# Fitting a nanobody to an EthD domain-containing protein

The surface covered by this nanobody is a largely helical patch on an EthD domain-containing protein from Sordariomycetes, where aromatic and aliphatic side chains lie among glutamates and lysines.

Target sequence: MPATLITAYEPGSNVNLDYYINTHMPRAFAGFQPYCKRWKVVQAAPAPGMEHPFEVMTLAEFDKVEDIWAAYAAEEFKPVAQWIVDDLTNYAQKKPLVWVVDEKGSGPSSS

Starting nanobody: DVQLVESGGGLVQAGGSLRLSCAASGFTSRPLLVYWGRQAPGKGREWVSFIVTRSGSIAYASSVKGRFTISRDNAKNTLYLQMNNLKPEDTALYYCAKLYILQYGLFTESWGQGTQVTVSS

Backbone model:
């Protein structure tokens, strides 16, 4: 089952999306190889008058939860992990929340 | 302030078995992973097997699956690696490690000095 590493930036993080998408994420993604299959960055699009708990989220997809742990244990990831943390101040004002989800099911849209 | 000491390595003929132990001492907090890694001559380090400490989930590298078994004894604060059907390509320095998540992708590790496993043909 697919697994996702979720990174979420709360309101007030003021994420610089150009830097994040064009500089930070490509280098981070390279460090998760060969385990990470793809990533996407999403921005909150609340209805008028609604608040959202996060302004920006990154969804990094893996084939299974164990691949995320394998990436953390890999020697080649370790310097990239340090760089990921160090690069934060170049694009955001708050540290993100990070967690893992294991997909337990999915459905087709409007089938 | 945690020390990890590996033991149980040695010289063994191909097809043989060894059981590695990793004793932890000193202060310990709960790591995300406890794992065995290895470094063969002239190669980089690679992980071999890990346990996710909270769930007990276990994973193996494809090169050792079906031949190696990781286990732990929490009462003795000890991690084990049972290695069966050893091959010359399993020759490496074997080390245990504990991986801790600090925050948002930052992590730190503690690991031991390793124990040598040499498999002759």
């Amino acid at each position: 089952m697919p697994a996702t590493l979720i990174t979420a930036y709360e309101p007030g993080s003021n994420v610089n999306l150009d830097y994040y998408i064009n500089t930070h994420m490509p280098r981070a993604f390279a460090g998760f190889q060969p385990y990470c299959k793809r990533w996407k960055v999403v921005q909150a699009a609340p209805a008028p008058g609604m608040e959202h708990p996060f302004e920006v989220m990154t969804l990094a997809e893996f084939d299974k939860v164990e691949d995320i742990w394998a990436a953390y244990a890999a020697e080649e990831f370790k310097p990239v992990a340090q760089w990921i943390v160090d690069d934060l101040t170049n694009y955001a004002q708050k540290k993100p929340l990070v967690w893992v989800v294991d997909e337990k099911g999915s459905g087709p849209s409007s089938s | 302030d945690v020390q990890l000491v590996e033991s149980g390595g040695g010289l063994v003929q191909a097809g043989g078995s060894l059981r590695l132990s990793c004793a932890a001492s000193g202060f310990t907090s709960r790591p995300l992973l406890v794992y065995w890694g290895r470094q063969a001559p002239g190669k980089g380090r690679e992980w071999v097997s890990f346990i996710v400490t909270r769930s007990g989930s276990i994973a193996y590298a494809s090169s050792v699956k079906g031949r190696f078994t990781i286990s732990r004894d929490n009462a003795k604060n000890t991690l084990y690696l049972q290695m069966n059907n050893l091959k010359p390509e399993d020759t490496a320095l074997y080390y245990c490690a504990k991986l801790y998540i600090l925050q948002y992708g930052l992590f730190t590790e503690s690991w031991g000095q390793g124990t040598q496993v040499t498999v002759s043909s």

Numbering runs sequentially along each chain, not by an antibody scheme. The binder's CDR1 and CDR2 loops gather around target W69, its framework meets target A70, A73 and E75, and CDR3 stretches from target Y72 to V98.

Every structure and binding effect here is a computed prediction, not a measurement. Each mutant is built from and compared with the parent sequence, meaning the best design so far, and its swaps carry forward only where stated.

## Y104->E + L106->N + E109->M

Is this mutant predicted to bind more tightly than the parent sequence? No, less tightly.

In the parent's CDR3, Y104 lies against target V85, L88, K95, P96 and V98, L106 touches target V85, and E109 pairs with target K78. The mutant cannot be placed reliably. Losing both nonpolar packing and a salt bridge is a likely cause.

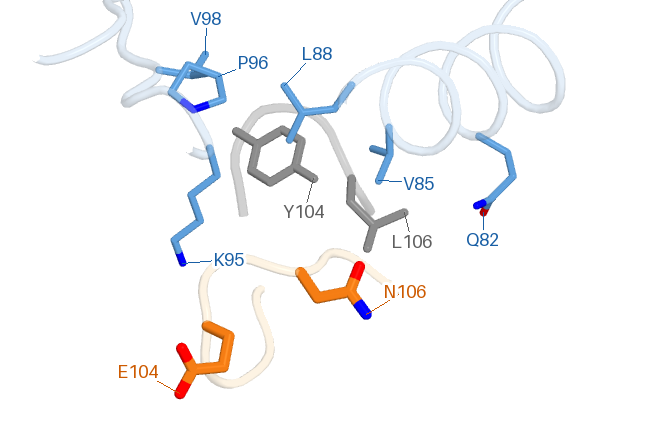
Y104->E + L106->N overlaid on the parent's pose, with old side chains gray, new ones orange, and target residues including V85, L88 and K95 blue. Each close-up shows one of several predicted models, with close polar atoms joined by dashes; the description keeps to bonds found in a majority of the models.

## L32->I + R54->E + F107->S

How is predicted binding affected by these swaps? It isn't, really.

In CDR1, I32 keeps target W69 but gives up Y72, while CDR2 position 54 has no steady contact either way. In CDR3, S107 touches target Y72 instead of F77, K78 and A81. Binder I101 gains target W69, which may offset the lost packing.

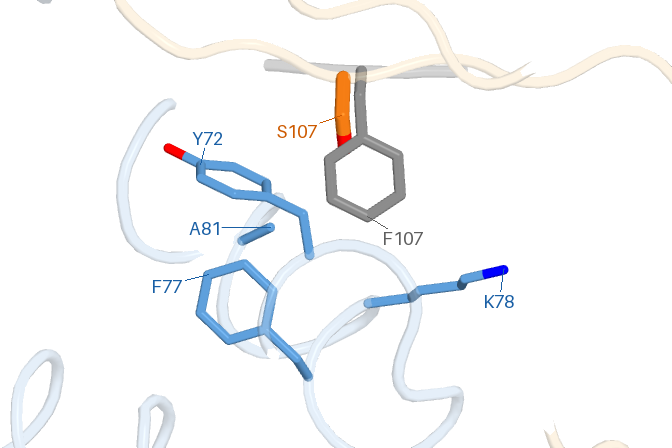
F107->S beside target Y72, F77, K78 and A81.

## V52->I + Q103->G + F107->S

Would this mutant be expected to outcompete the parent sequence? No, plausibly it would lose.

Binder V52 in CDR2 rests on target W69, Q103 in CDR3 grazes target K95, and F107 covers target F77, K78 and A81. The mutant's placement is uncertain. Glycine might loosen a loop already missing its phenylalanine ring, but no swap is isolated.

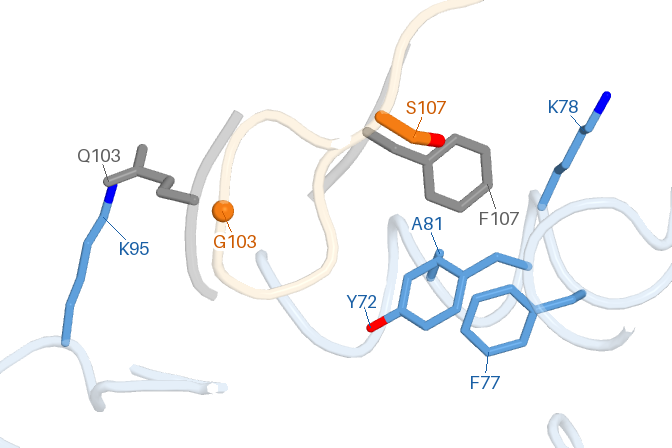
F107->S + Q103->G with target F77, K78, A81 and K95.

## V52->I + I101->W + Y104->W

Does this mutant bind more tightly than the parent sequence in the prediction? Yes, more tightly.

Binder I52 adds target E66 to its W69 contact. In CDR3, W101 spans target W69, Y72 and V98, where isoleucine reaches only Y72. Binder W104 keeps tyrosine's partners except target V98. Elsewhere, binder S57 gains target E66, and binder F107 loses target F77. Larger nonpolar side chains probably fill the interface better, though the credit cannot be divided. All three swaps carry forward.

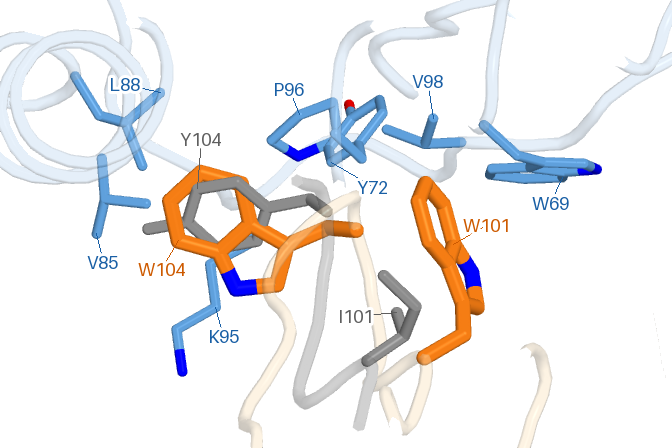
Y104->W + I101->W among target W69, Y72, V85, L88 and V98.

## R30->N + L106->P

What do these swaps do to predicted binding? They weaken it greatly.

Binder R30 in CDR1 has no steady partner, whereas L106 in CDR3 leans on target V85. No dependable pose emerges for the mutant. Proline restricts the backbone and may distort CDR3, although R30->N could contribute.

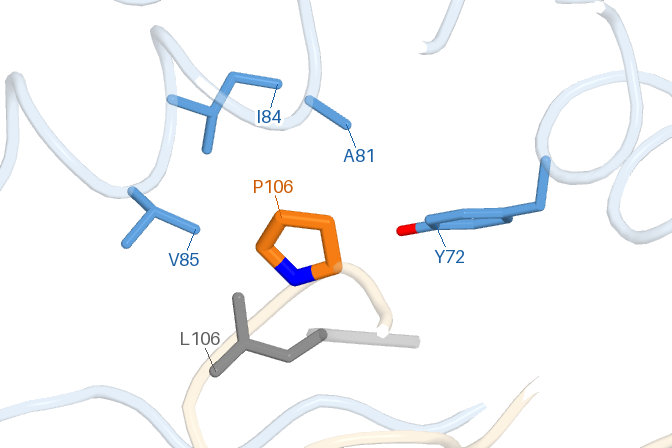
L106->P near target Y72, A81, I84 and V85.

## G105->M + L106->P

Would this mutant be predicted to win the target from the parent sequence? No, it would probably lose.

Binder G105 only brushes target Y72 and V98, and its neighbour L106 meets target V85. The new contacts are uncertain. Replacing flexible glycine and adding rigid proline may prevent CDR3 from turning as before.

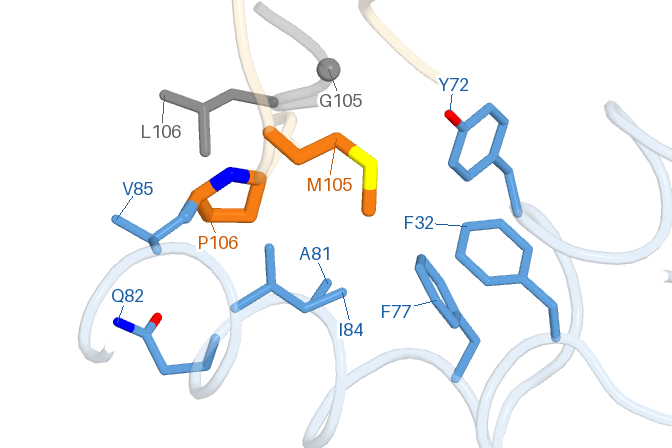
G105->M + L106->P with target Y72, F77, I84 and V85.

## L32->I + Q103->D

Is a tighter hold on the target predicted with these swaps? Yes, tighter than the parent's.

Where glutamine hardly reaches target K95, binder D103 rests against it and forms a salt bridge. Binder position 32 touches target W69 before and after, and binder W104 picks up target V98. The new charge pair is the likeliest explanation, though it is not tested alone. Both swaps join the parent sequence.

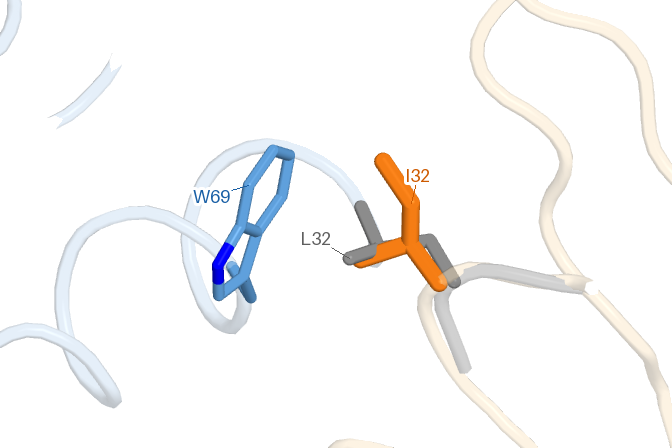
L32->I next to target W69.

## I32->Y + W101->D + W104->E

How is computed binding affected by these swaps? Very negatively.

Binder I32 and W101 share target W69, with W101 also on Y72 and V98. Binder W104 fills the patch around target I84, V85 and L88. The mutant finds no convincing position. Acidic groups are costly to remove from water, so they probably substitute poorly for rings on these nonpolar surfaces.

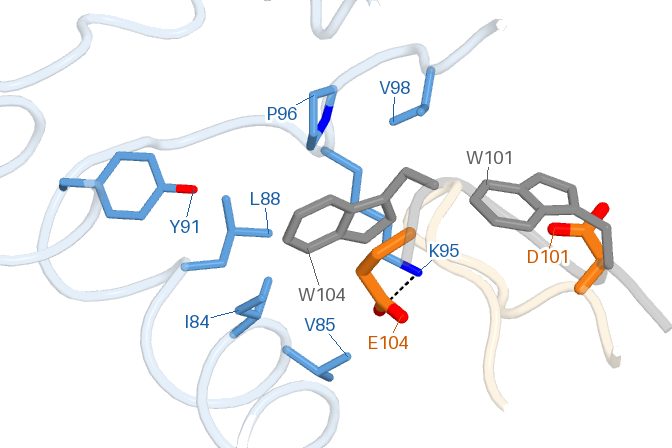
W104->E + W101->D facing target I84, V85, L88, K95 and V98.

## L33->I + F50->M + I52->K

Should we expect this mutant to outcompete the parent sequence? No, it would plausibly lose by a wide margin.

Binder L33 in CDR1 and F50 and I52 in CDR2 all press on target W69, and the mutant has no reliable pose. Lysine could in principle pair with target E66, but disturbing the nonpolar cluster around the tryptophan probably costs more.

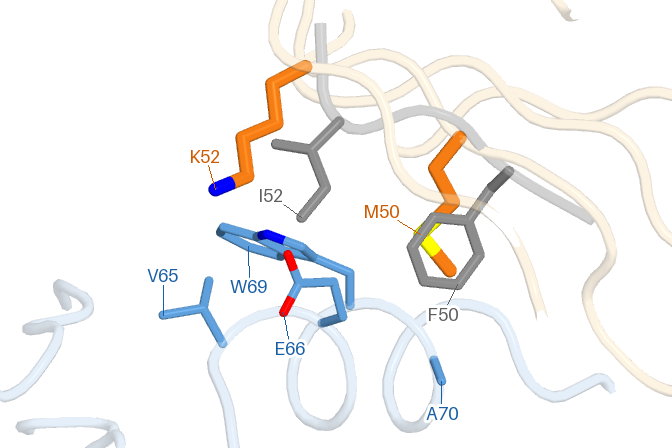
I52->K + F50->M beside target V65, E66, W69 and A70.

## I52->F + S57->R

Is this mutant modelled to bind more tightly than the parent sequence? No, far less tightly.

In CDR2, I52 contacts target E66 and W69, and S57 sits against target E66. Where the mutant settles is unclear. Both replacements are bulkier, so crowding may outweigh any attraction between arginine and the glutamate.

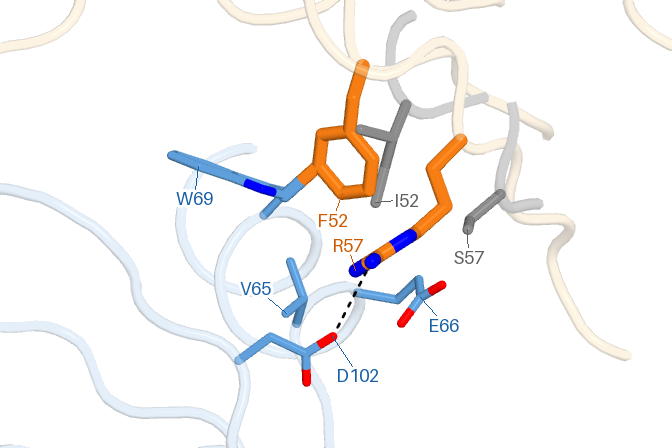
I52->F + S57->R with target V65, E66, W69 and D102.

## L106->P

How does this swap alone affect predicted binding? Negatively.

Binder P106 still touches target V85, as leucine does, but binder S57 loses target E66. Since the local contact survives, the cost may come from proline's constraint on CDR3 subtly shifting the binder.

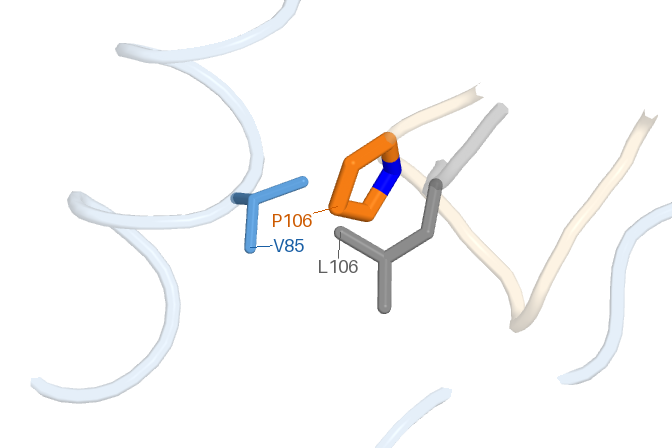
L106->P against target V85.

## I32->D + F50->Y + I52->R

Would this mutant beat the parent sequence to the target? No, it is predicted to lose heavily.

Binder I32, F50 and I52 help enclose target W69. The swaps bring charges and a hydroxyl into that cluster, and no trustworthy pose results. The ring seems to prefer nonpolar neighbours, though the blame cannot be assigned to one swap.

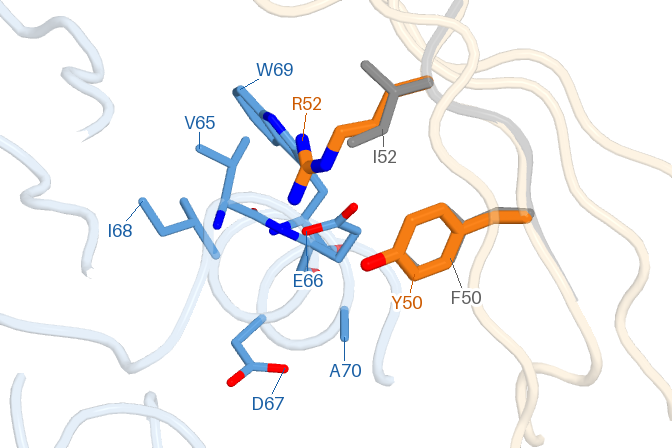
F50->Y + I52->R overlaid on the parent's pose, near target E66, W69 and A70.

## F50->A

Is the alanine mutant expected to bind more tightly than the parent sequence? No, much less tightly.

Binder F50 in CDR2 lies across target E66, W69 and A70. With alanine there, the binder cannot be positioned with confidence. This single swap shows that the position matters, presumably because a methyl group cannot cover the helix as the ring does.

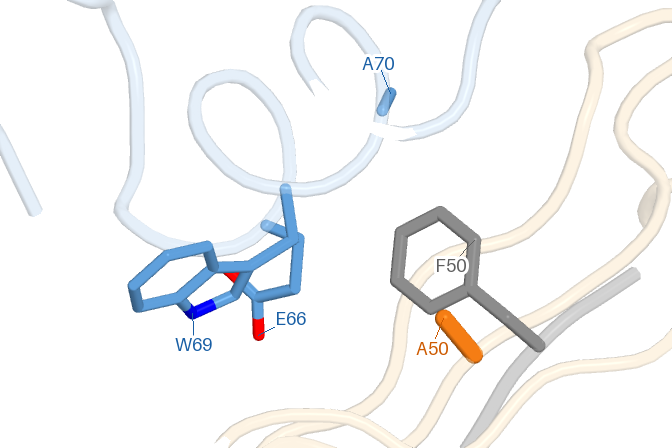
F50->A opposite target E66, W69 and A70.

## P31->A

How is modelled binding affected by this swap? Positively.

Neither residue at this CDR1 position makes steady contact with the target, so contacts do not explain the gain. Removing proline may let neighbouring binder I32 and L33 settle more easily on target W69. The swap is carried forward.

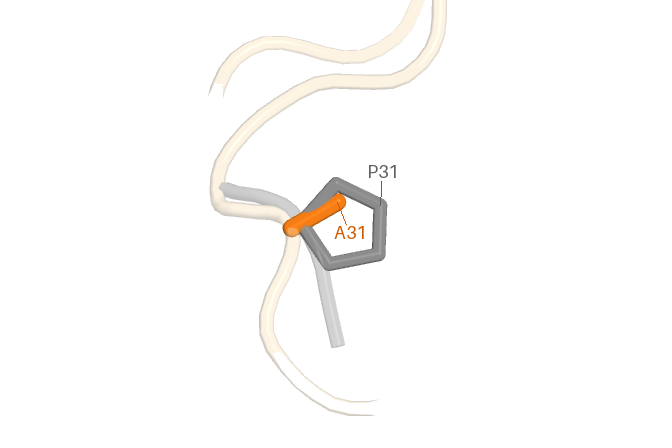
P31->A, with no target residue close enough to draw.

## L102->K + G105->M + L106->P

Would this CDR3 mutant be expected to outcompete the parent sequence? No, plausibly it would lose.

Binder position 102 goes from no steady contact to skimming target Q82. Binder M105 reaches target Y72, F77, A81, I84 and V85, where glycine only brushes A81 and V85, and binder P106 moves from target V85 to Y72. Binder Y35 and F107 gain contacts, but W47, F50 and I52 lose target A73, A70 and E66, respectively. The new CDR3 packing may come at the expense of the fit elsewhere.

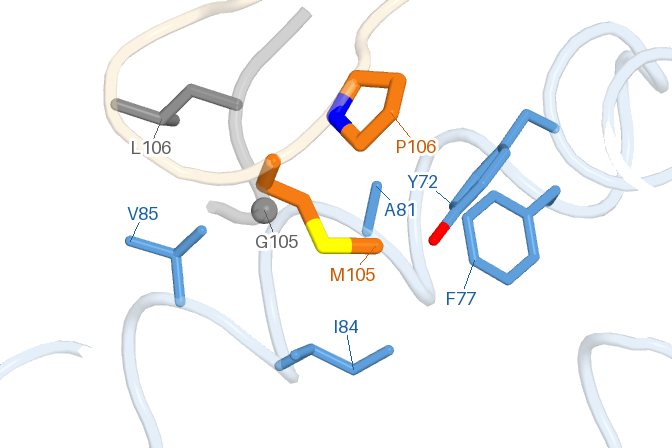
G105->M + L106->P among target Y72, F77, A81, I84 and V85.

## I58->T + L106->P + T108->V

Does the prediction have this mutant binding more tightly than the parent sequence? No, far less tightly.

Binder I58 in CDR2 grazes target E66. In CDR3, L106 meets target V85, and T108 has no steady partner. The mutant's pose is unresolved. Proline is unfavorable alone, and the other swaps may further disturb loop support.

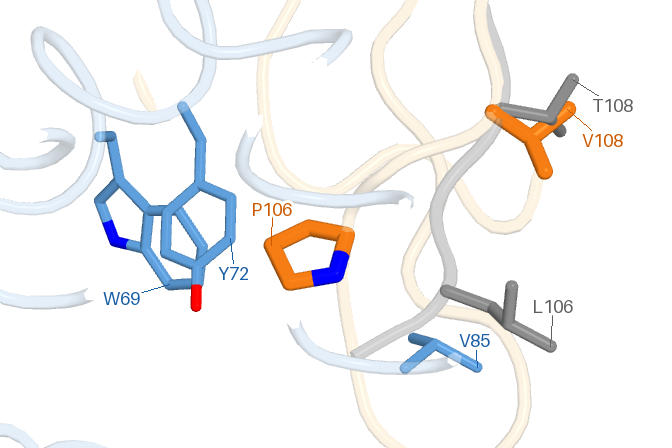
L106->P + T108->V overlaid on the parent's pose, with target W69, Y72 and V85.

## G105->M + T108->V

How does predicted binding respond to this pair? It falls sharply.

Binder M105 lies against target Y72, I84 and V85, replacing glycine's faint contacts, while position 108 still has no steady partner. Binder F107 loses target A81. These changes hardly explain so large a drop, which may instead reflect strain in CDR3.

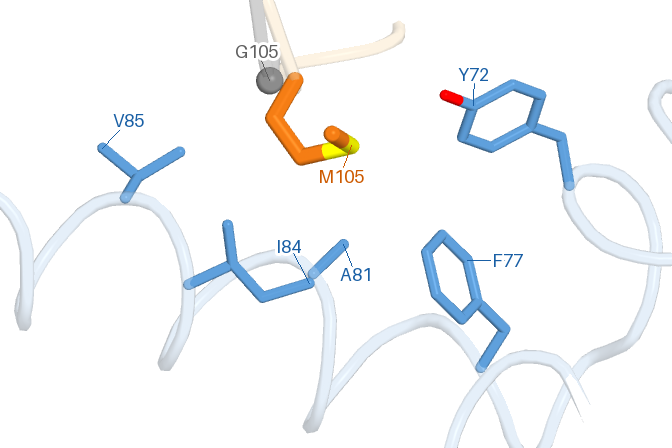
G105->M near target Y72, F77, A81, I84 and V85.

## I58->T + L106->P

Is this mutant predicted to outcompete the parent sequence? No, it would likely lose.

Binder T58 lacks isoleucine's light touch on target E66, and P106 trades target V85 for Y72. Binder F107 leaves target Y72 and A81, and the salt bridge from binder E109 to target K78 breaks. This suggests a disturbance spreading along CDR3.

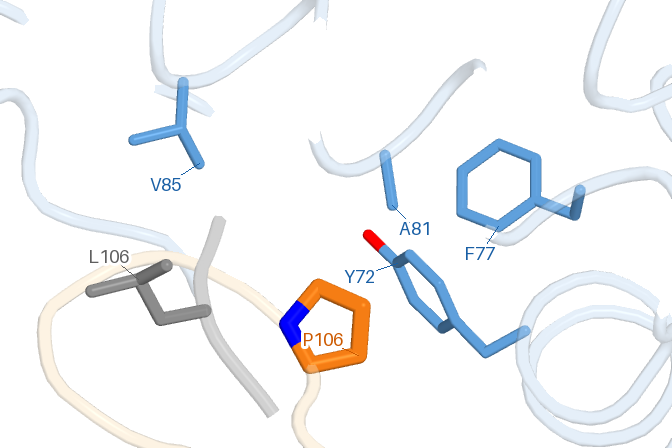
L106->P beside target Y72, F77, A81 and V85.

## I32->L + E109->P

Is binding expected to be tighter with these swaps? No, it is predicted to be much weaker.

Binder I32 touches target W69, and E109 pairs with target K78. The mutant has no clear placement. Leucine at binder position 32 contacts the same tryptophan in earlier parents, so suspicion falls on proline, which removes a charge and constrains the base of CDR3.

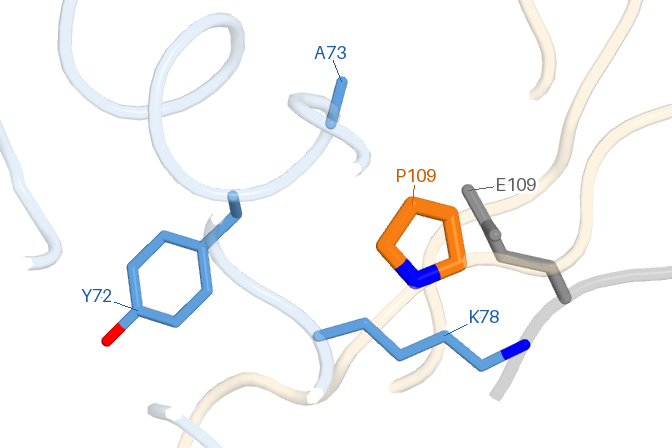
E109->P with target Y72, A73 and K78.

## The resulting design

The best design combines P31->A + L32->I + V52->I + I101->W + Q103->D + Y104->W. It is predicted to bind far better than the starting nanobody, with moderate confidence in the modelled interface.

Final sequence: DVQLVESGGGLVQAGGSLRLSCAASGFTSRAILVYWGRQAPGKGREWVSFIITRSGSIAYASSVKGRFTISRDNAKNTLYLQMNNLKPEDTALYYCAKLYWLDWGLFTESWGQGTQVTVSS

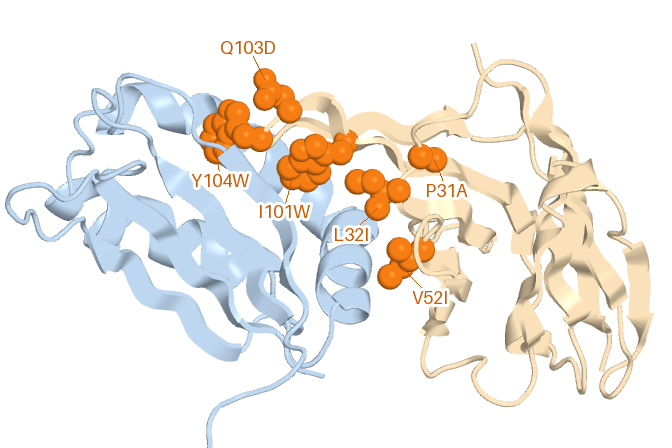
The whole final complex, with the target pale blue, the binder pale orange, and side chains that differ from the start as orange spheres.

## What this target wants

The predictions favor nonpolar packing around target W69, supplied by binder I32, L33, F50, I52 and W101. The clearest single-swap evidence there is for the ring of F50. In CDR3, they favor large aromatics: W101 across target W69, Y72 and V98, and W104 on the patch around target V85 and L88. Acidic side chains suit binder positions 103 and 109, opposite target K95 and K78. Most of these preferences are inferred from combined swaps.

Loop shape appears to matter too. The predictions favor alanine over proline at binder position 31, leucine over proline at 106, and keeping G105. Binder F107 looks more negotiable, since serine is tolerated in one combination.

They argue against charges in the cluster around target W69, acids in place of the CDR3 tryptophans, extra bulk at binder positions 52 and 57 together, and proline at 106 or 109. Added contacts are not enough to improve predicted binding, particularly when existing ones are displaced.